The binder covers a surface of the target where helices lie beside strands, mixing aromatic side chains with charged ones. The target is a bacterial DUF1330 domain-containing protein, and the binder is a nanobody (VHH).

Target sequence: MTDLPVHVVANFTVQDAAKYREYEKGFFPILKKHGGEFITFDDSSVTFEGAAPPEGRIVLLKFPSQQAATAWYDDPDYQALSEHRRAGTTLNFLTMVHSIAPRN

Starting nanobody sequence: EVQLVESGGGLVKPGGSLRLSCAASGFTFDDYVMAWFRQAPGKEREFVSAILFNGLAFYADSVKGRFTISRDNAKNSLYLQMNSLRAEDTAVYYCARSRIFFLIGNPGEYDYWGQGTLVTVSS

Residues are numbered sequentially along each chain, not by an antibody scheme. Every structure and every effect on binding described here is computed, not measured.

At the start, the nanobody's CDR3 lies against the target's helical stretch from A17 to F28 and reaches the neighboring strands. CDR2 meets the target's F28, F38, T40 and F41, while D31 in CDR1 forms a salt bridge with target K32. All changes are made in the nanobody, each time on the running best, which begins as the starting sequence.

## Design 1: F101K+L103Q

In CDR3, F101 rests against target E24, F28, F38, F41 and R57, and its backbone hydrogen-bonds to E24. L103 only grazes target R21 and R57. What does F101K+L103Q do?

It gives a far poorer predicted binder, with no reliable pose, and is dropped. Lysine probably suits the target's phenylalanine cluster badly, though the two changes are not separated.

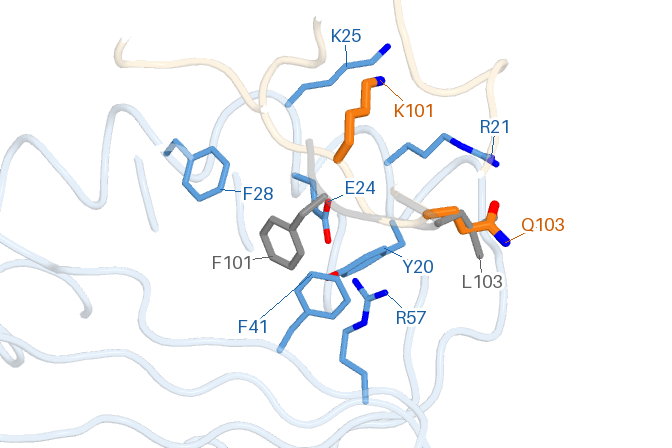
F101K+L103Q laid onto the earlier pose near target E24, F28, F41 and R57, with old side chains gray, new ones orange and target residues blue. Only one of the repeated predictions is pictured each time, with dashes for its possible hydrogen bonds; some don't hold up in repeat predictions, and the text doesn't count them.

## Design 2: R99W

R99 in CDR3 leans on K25 in the target's helical stretch. How does R99W fare?

It outperforms the start in silico and becomes the running best. W99 keeps the contact with K25 and adds a hydrogen bond to its backbone, which may explain the gain. Elsewhere, nanobody D31 loses its salt bridge, and the packing of F101 against target R57 and of E109 against target R21 disappears.

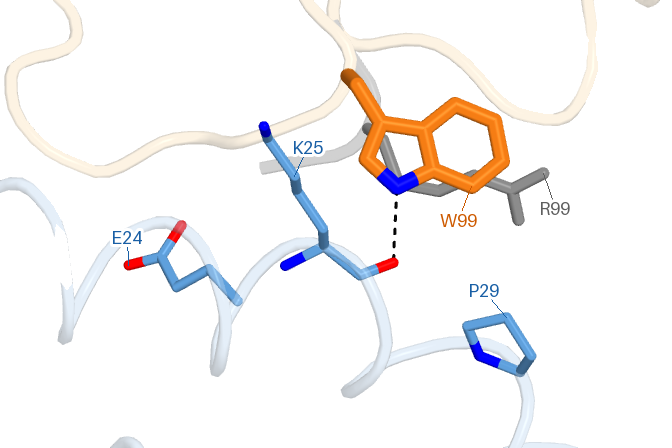
R99W beside target E24, K25 and P29.

## Design 3: F102Y

F102 in CDR3 nestles among target V14, A17, Y20 and R21, while its backbone hydrogen-bonds to target E24 and R57. What follows when F102Y adds a hydroxyl?

The design underperforms the running best by a wide margin in silico and cannot be placed confidently on the target. The pocket may have neither room nor a partner for a polar group at the ring's tip. F102 stays.

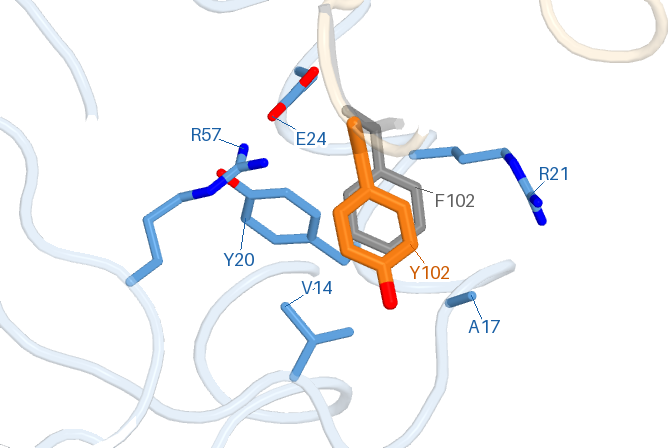
F102Y among target V14, A17, Y20 and R21.

## Design 4: F102Y+I104E

Two positions beyond the pocket-filling F102, CDR3's I104 just brushes target F41. How does F102Y+I104E compare with the running best?

It is a much poorer predicted binder, without a dependable pose, and neither change is kept. Tyrosine alone already has this effect, so the result says little about glutamate at position 104.

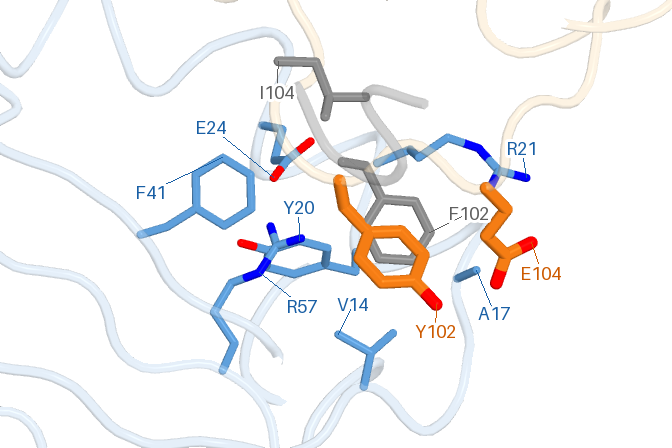
F102Y+I104E with target V14, Y20, R21 and F41.

## Design 5: L56I+W99E

L56 in CDR2 touches target F38 and T40, and W99 lies against target K25, bonding to its backbone. What comes of L56I+W99E?

A far poorer predicted binder results, with no convincing placement, so both changes are discarded. Glutamate cannot donate the hydrogen bond that tryptophan does, and isoleucine's earlier branch may fit the strand differently. Either could contribute.

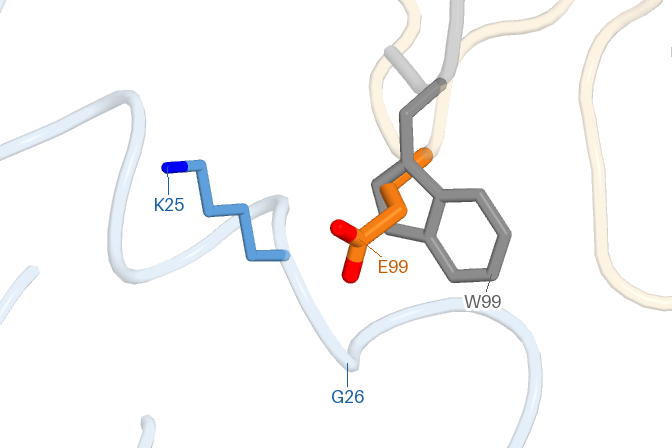
W99E next to target K25 and G26.

## Design 6: L52S

L52 in CDR2 presses against F38 on a target strand. What is the effect of L52S?

In silico it underperforms badly, and no trustworthy pose emerges. Small, polar serine presumably cannot cover the aromatic ring as leucine does, which suggests that this modest-looking contact matters. L52 is retained.

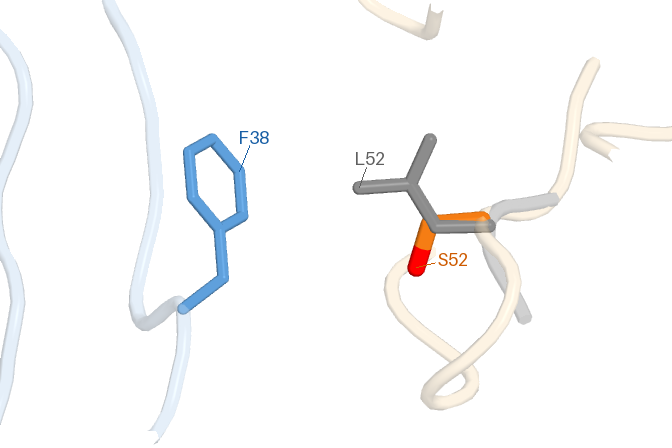
L52S laid onto the earlier pose beside target F38.

## Design 7: F102N+E109D

F102 occupies the pocket by target V14 and Y20, and E109, also in CDR3, forms a salt bridge with target R21. Where does F102N+E109D land?

It lands far below the running best as a predicted binder, lacks a reliable pose and is dropped. Asparagine probably fills the pocket poorly, and the shorter aspartate may struggle to reach R21, but their shares in the loss are unknown.

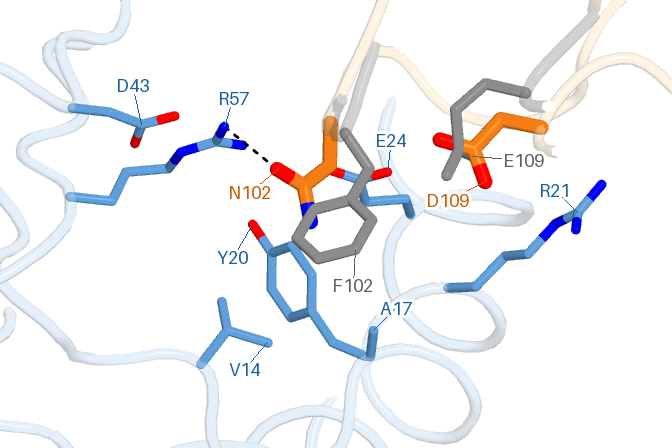
F102N+E109D with target V14, Y20, R21 and R57.

## Design 8: F53V

F53 in CDR2 meets the ring of target F28. How does F53V, smaller but still hydrophobic, perform?

This is a much poorer predicted binder, and its position on the target is unresolved. Valine likely lacks the reach and flat face needed to lie against F28. F53 remains.

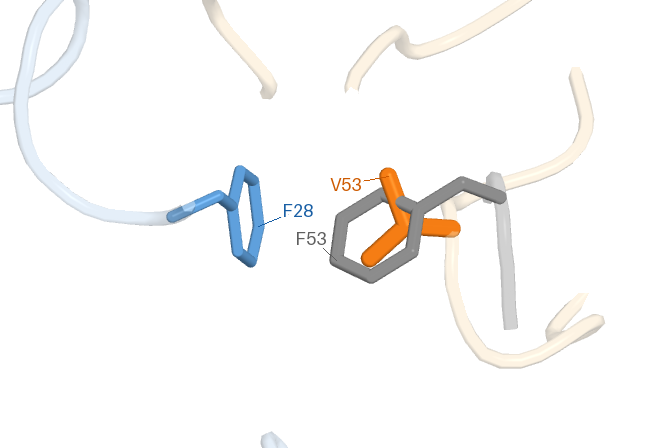
F53V beside target F28.

## Design 9: E109Y

Nanobody E109 pairs its negative charge with target R21. What happens with E109Y?

The design falls far short of the running best in silico, with no credible pose, and E109 stays. Tyrosine can stack against arginine but cannot form a salt bridge, so the missing charge pair is a plausible cause, as is the added bulk.

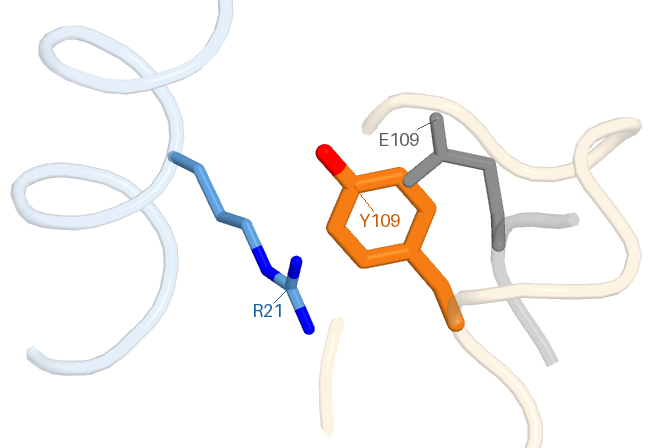
E109Y beside target R21.

## Design 10: W99E+I100A

W99 contacts target K25 and bonds to its backbone, while its CDR3 neighbor I100 spans target R21, E24 and K25. How does W99E+I100A do?

It is a poorer predicted binder and is not kept. E99 still touches K25 but makes no hydrogen bond, and A100 reaches only E24. Nanobody F102 trades packing against target R21 for R57, and D31 regains its salt bridge to target K32. A thinner hold on the helix probably outweighs that recovery, though neither change is isolated.

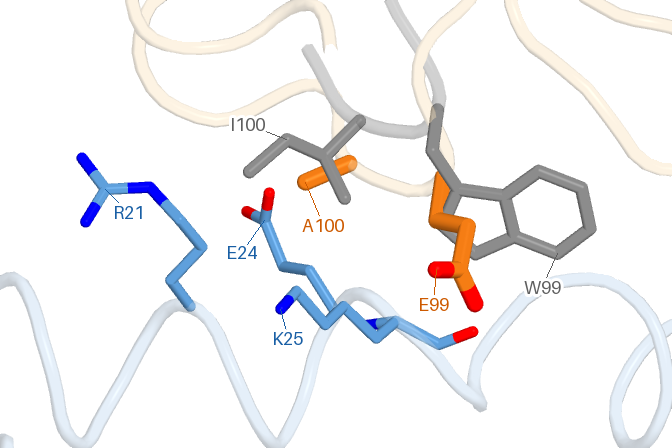
W99E+I100A along target R21, E24 and K25.

## Design 11: N54D+F101Y

N54 in CDR2 hydrogen-bonds to the backbone of target F38. F101 sits against target E24, F28, F38 and F41, with its backbone bonded to E24. What does N54D+F101Y bring?

The pair makes a better predicted binder and joins R99W in the new running best. Y101 keeps the contacts of phenylalanine. D54 keeps the backbone bond and now touches target E37, despite their like charges. In CDR1, D30 and D31 both gain salt bridges to target K32, and the backbone of D30 bonds to it too. Meanwhile, nanobody L56 leaves target T40, and W99 loses its hydrogen bond to target K25.

The improvement may come from a small shift that engages CDR1, but neither change can be credited alone.

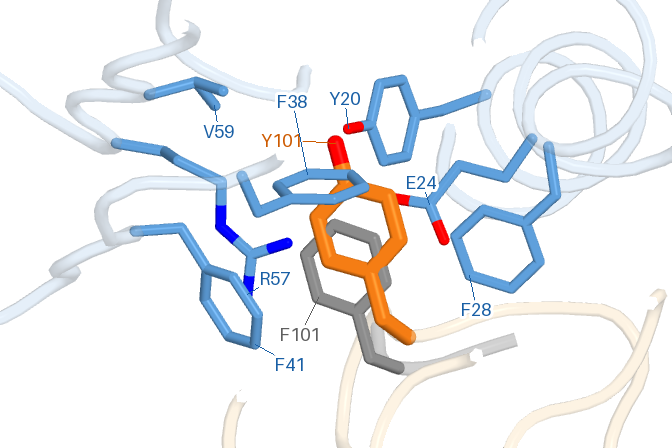
F101Y among target E24, F28, F38 and F41.

## Design 12: W99R

W99 now rests on target K25 without a hydrogen bond. What happens when W99R restores the original residue?

The reversion outperforms the running best in silico and replaces it, leaving N54D+F101Y as the changes carried forward. R99 both touches K25 and bonds to its backbone. In both direct comparisons of arginine and tryptophan, the favored residue is the one making this bond, which suggests that the preference depends on how the rest of the interface sits.

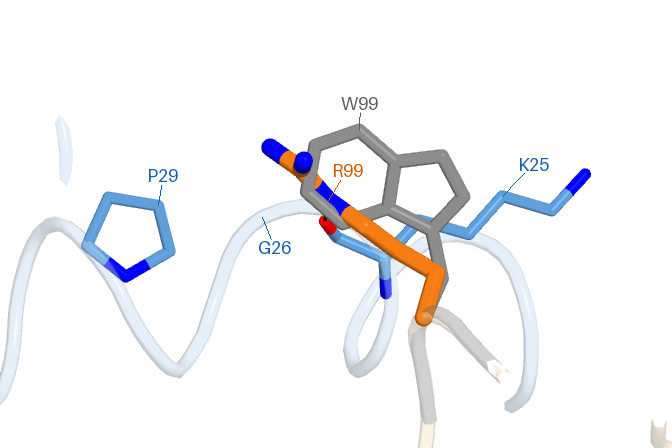
W99R beside target K25, G26 and P29.

## Design 13: F102I

F102 still lies among target V14, A17, Y20 and R21. How does F102I, which keeps the position nonpolar, turn out?

It underperforms severely in silico, yields no reliable pose and is set aside. Hydrophobicity alone seems insufficient, perhaps because a branched side chain cannot fill a space suited to a flat ring.

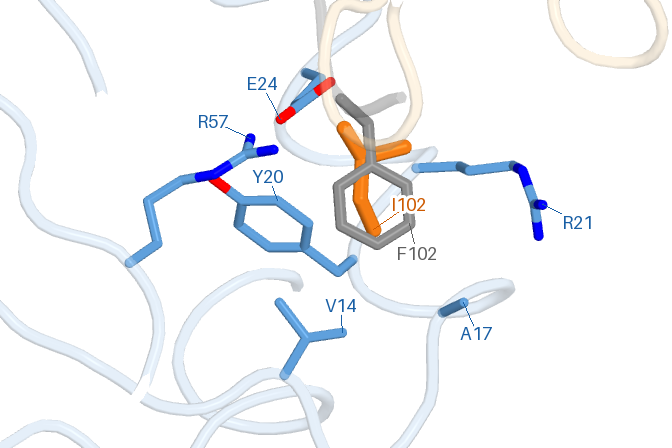
F102I among target V14, A17, Y20 and R21.

## Design 14: F58A+Y101F

F58 in CDR2 touches target F41, and Y101 meets target E24, F28, F38 and F41. What is the result of F58A+Y101F?

Predicted binding is about the same, and the running best stands. A58 makes no lasting contact, but nanobody L52 and L56 now reach F41. F101 keeps the tyrosine's contacts and adds target F27. Neighbors may be covering for the missing ring at position 58, and the hydroxyl at 101 looks dispensable, although the two changes could offset each other.

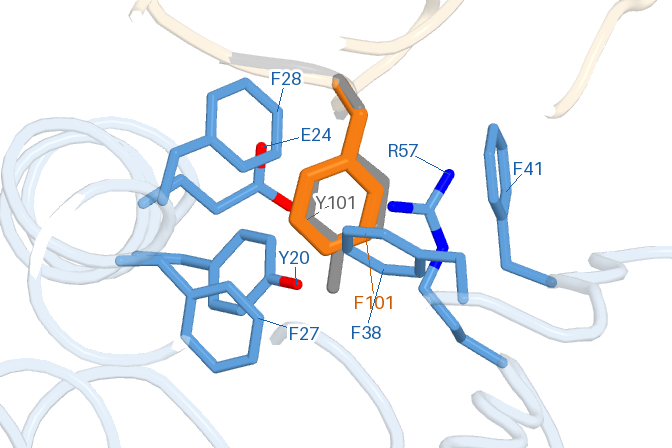
Y101F with target E24, F27, F28, F38 and F41.

## Design 15: F53A+R99W

F53 now contacts target F28, L31, K32 and F38, while R99 touches target K25 and bonds to its backbone. How does F53A+R99W fare?

It is a far poorer predicted binder, with no well-defined placement, and is discarded. Tryptophan at 99 is compatible with a bound pose in design 11, so the likelier cause is alanine leaving a broad hydrophobic patch uncovered.

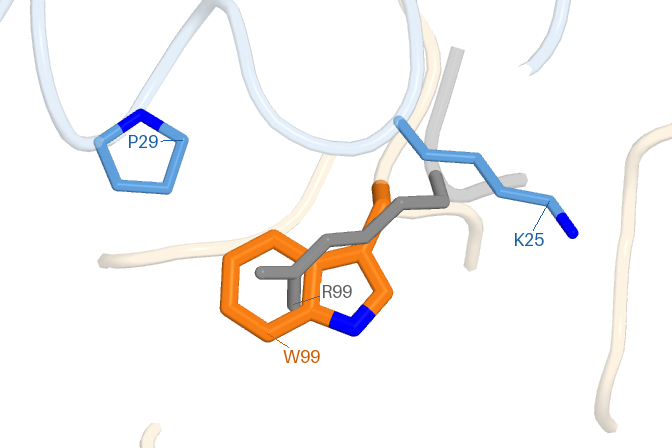
R99W near target K25 and P29.

## Design 16: R99V+L103K

R99 holds target K25 through packing and a hydrogen bond, whereas L103 only skims target R21. What does R99V+L103K do?

The design underperforms heavily in silico, and neither change is kept. V99 still touches K25 but loses the hydrogen bond. K103 grazes target R57, and the backbone of nanobody F102 no longer bonds to that arginine. The lost bonds and a new positive charge near R57 may all contribute.

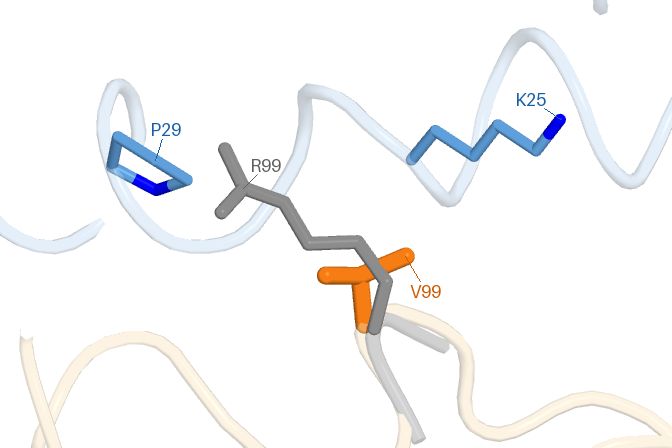
R99V near target K25 and P29.

## Design 17: F102Q

The ring of F102 is surrounded by target V14, A17, Y20 and R21. How does the flexible amide of F102Q compare?

The outcome is a much poorer predicted binder that finds no dependable pose, so F102 stays. As with the other replacements here, the likely explanation is a pocket that favors both the shape and the nonpolar surface of phenylalanine.

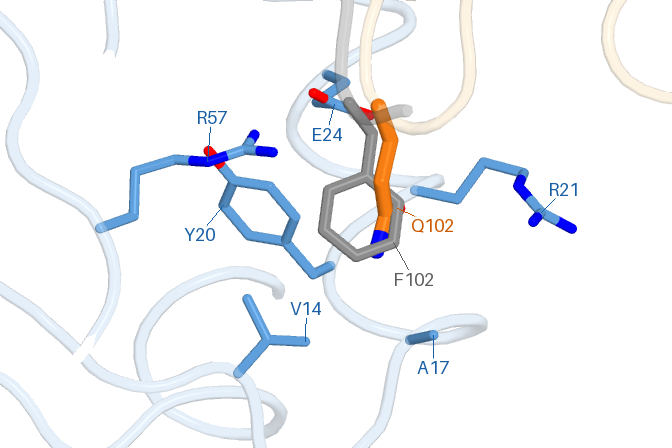
F102Q among target V14, A17, Y20 and R21.

## Design 18: Y101L+L103V

Y101 lies against target E24, F28, F38 and F41, and L103 makes glancing contact with target R21. What follows from Y101L+L103V?

In silico the pair greatly underperforms the running best and is dropped. L101 retains the same partners and the backbone bond to E24, while V103 has no steady contact. These contacts do not explain so large a loss. Leucine may pack less well than a ring among phenylalanines, or valine may alter the loop.

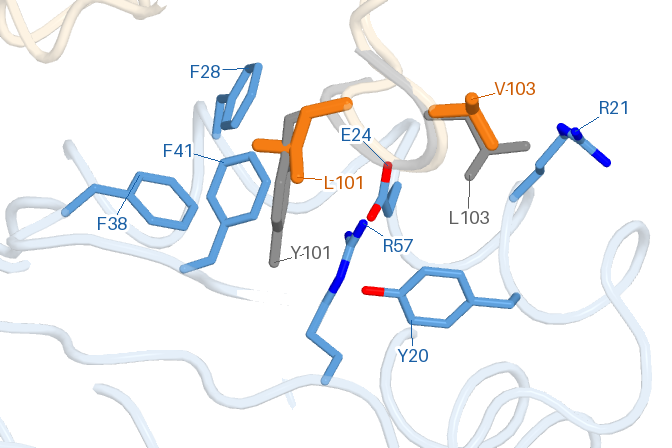
Y101L+L103V with target R21, E24, F28, F38 and F41.

## Design 19: D54M

D54 touches target E37 and F38 and hydrogen-bonds to the F38 backbone, with its negative charge close to that of E37. What is the effect of D54M?

It gives a poorer predicted binder, so D54 stays. M54 touches both residues but loses the hydrogen bond, and nanobody F53 loses contact with target F38. Those interactions appear to be worth more than relief from charge repulsion.

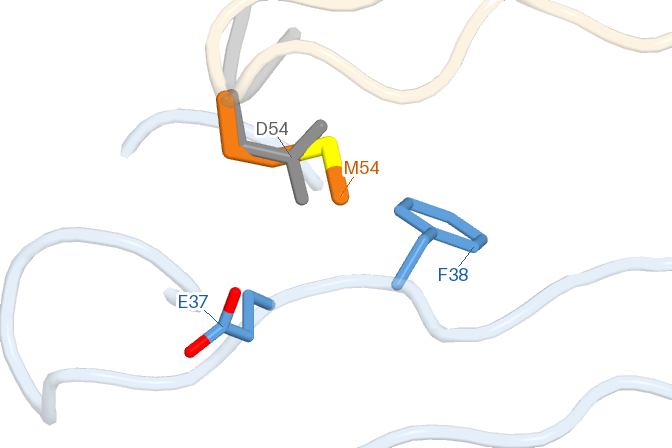
D54M beside target E37 and F38.

## The overall best

Design 12, which differs from the start by N54D+F101Y, is the best overall. It is a far better predicted binder than the starting nanobody, and its interface is modelled with moderate confidence.

Final sequence: EVQLVESGGGLVKPGGSLRLSCAASGFTFDDYVMAWFRQAPGKEREFVSAILFDGLAFYADSVKGRFTISRDNAKNSLYLQMNSLRAEDTAVYYCARSRIYFLIGNPGEYDYWGQGTLVTVSS

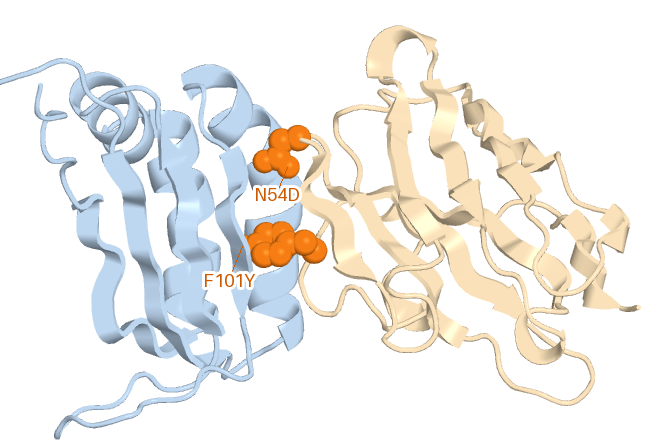
The whole final complex, with the target pale blue, the nanobody pale orange and the side chains of N54D+F101Y as orange spheres.

## What this target wants from a binder

The predictions favor an aromatic core. Nanobody position 102 calls for phenylalanine in the pocket of target V14, A17, Y20 and R21, and position 101 for tyrosine or phenylalanine against target F28, F38 and F41. In CDR2, F53 and L52 extend the hydrophobic cover over target F28 and F38, while nanobody F58 appears less essential.

Around that core, they favor specific polar partners: a short hydrogen-bonding residue at 54 for the backbone of target F38, a long donor at 99 for the backbone of target K25, and glutamate at 109 for target R21. The best design uses aspartate at 54 and arginine at 99, keeps I100 against the helix, and pairs its D30 and D31 with target K32.

The predictions argue against shrinking nanobody positions 52 or 53, giving up those polar links, or replacing F102, even with tyrosine. Nonaromatic residues at 101 and shorter ones at 99 also look unfavorable, though that evidence comes only from paired changes.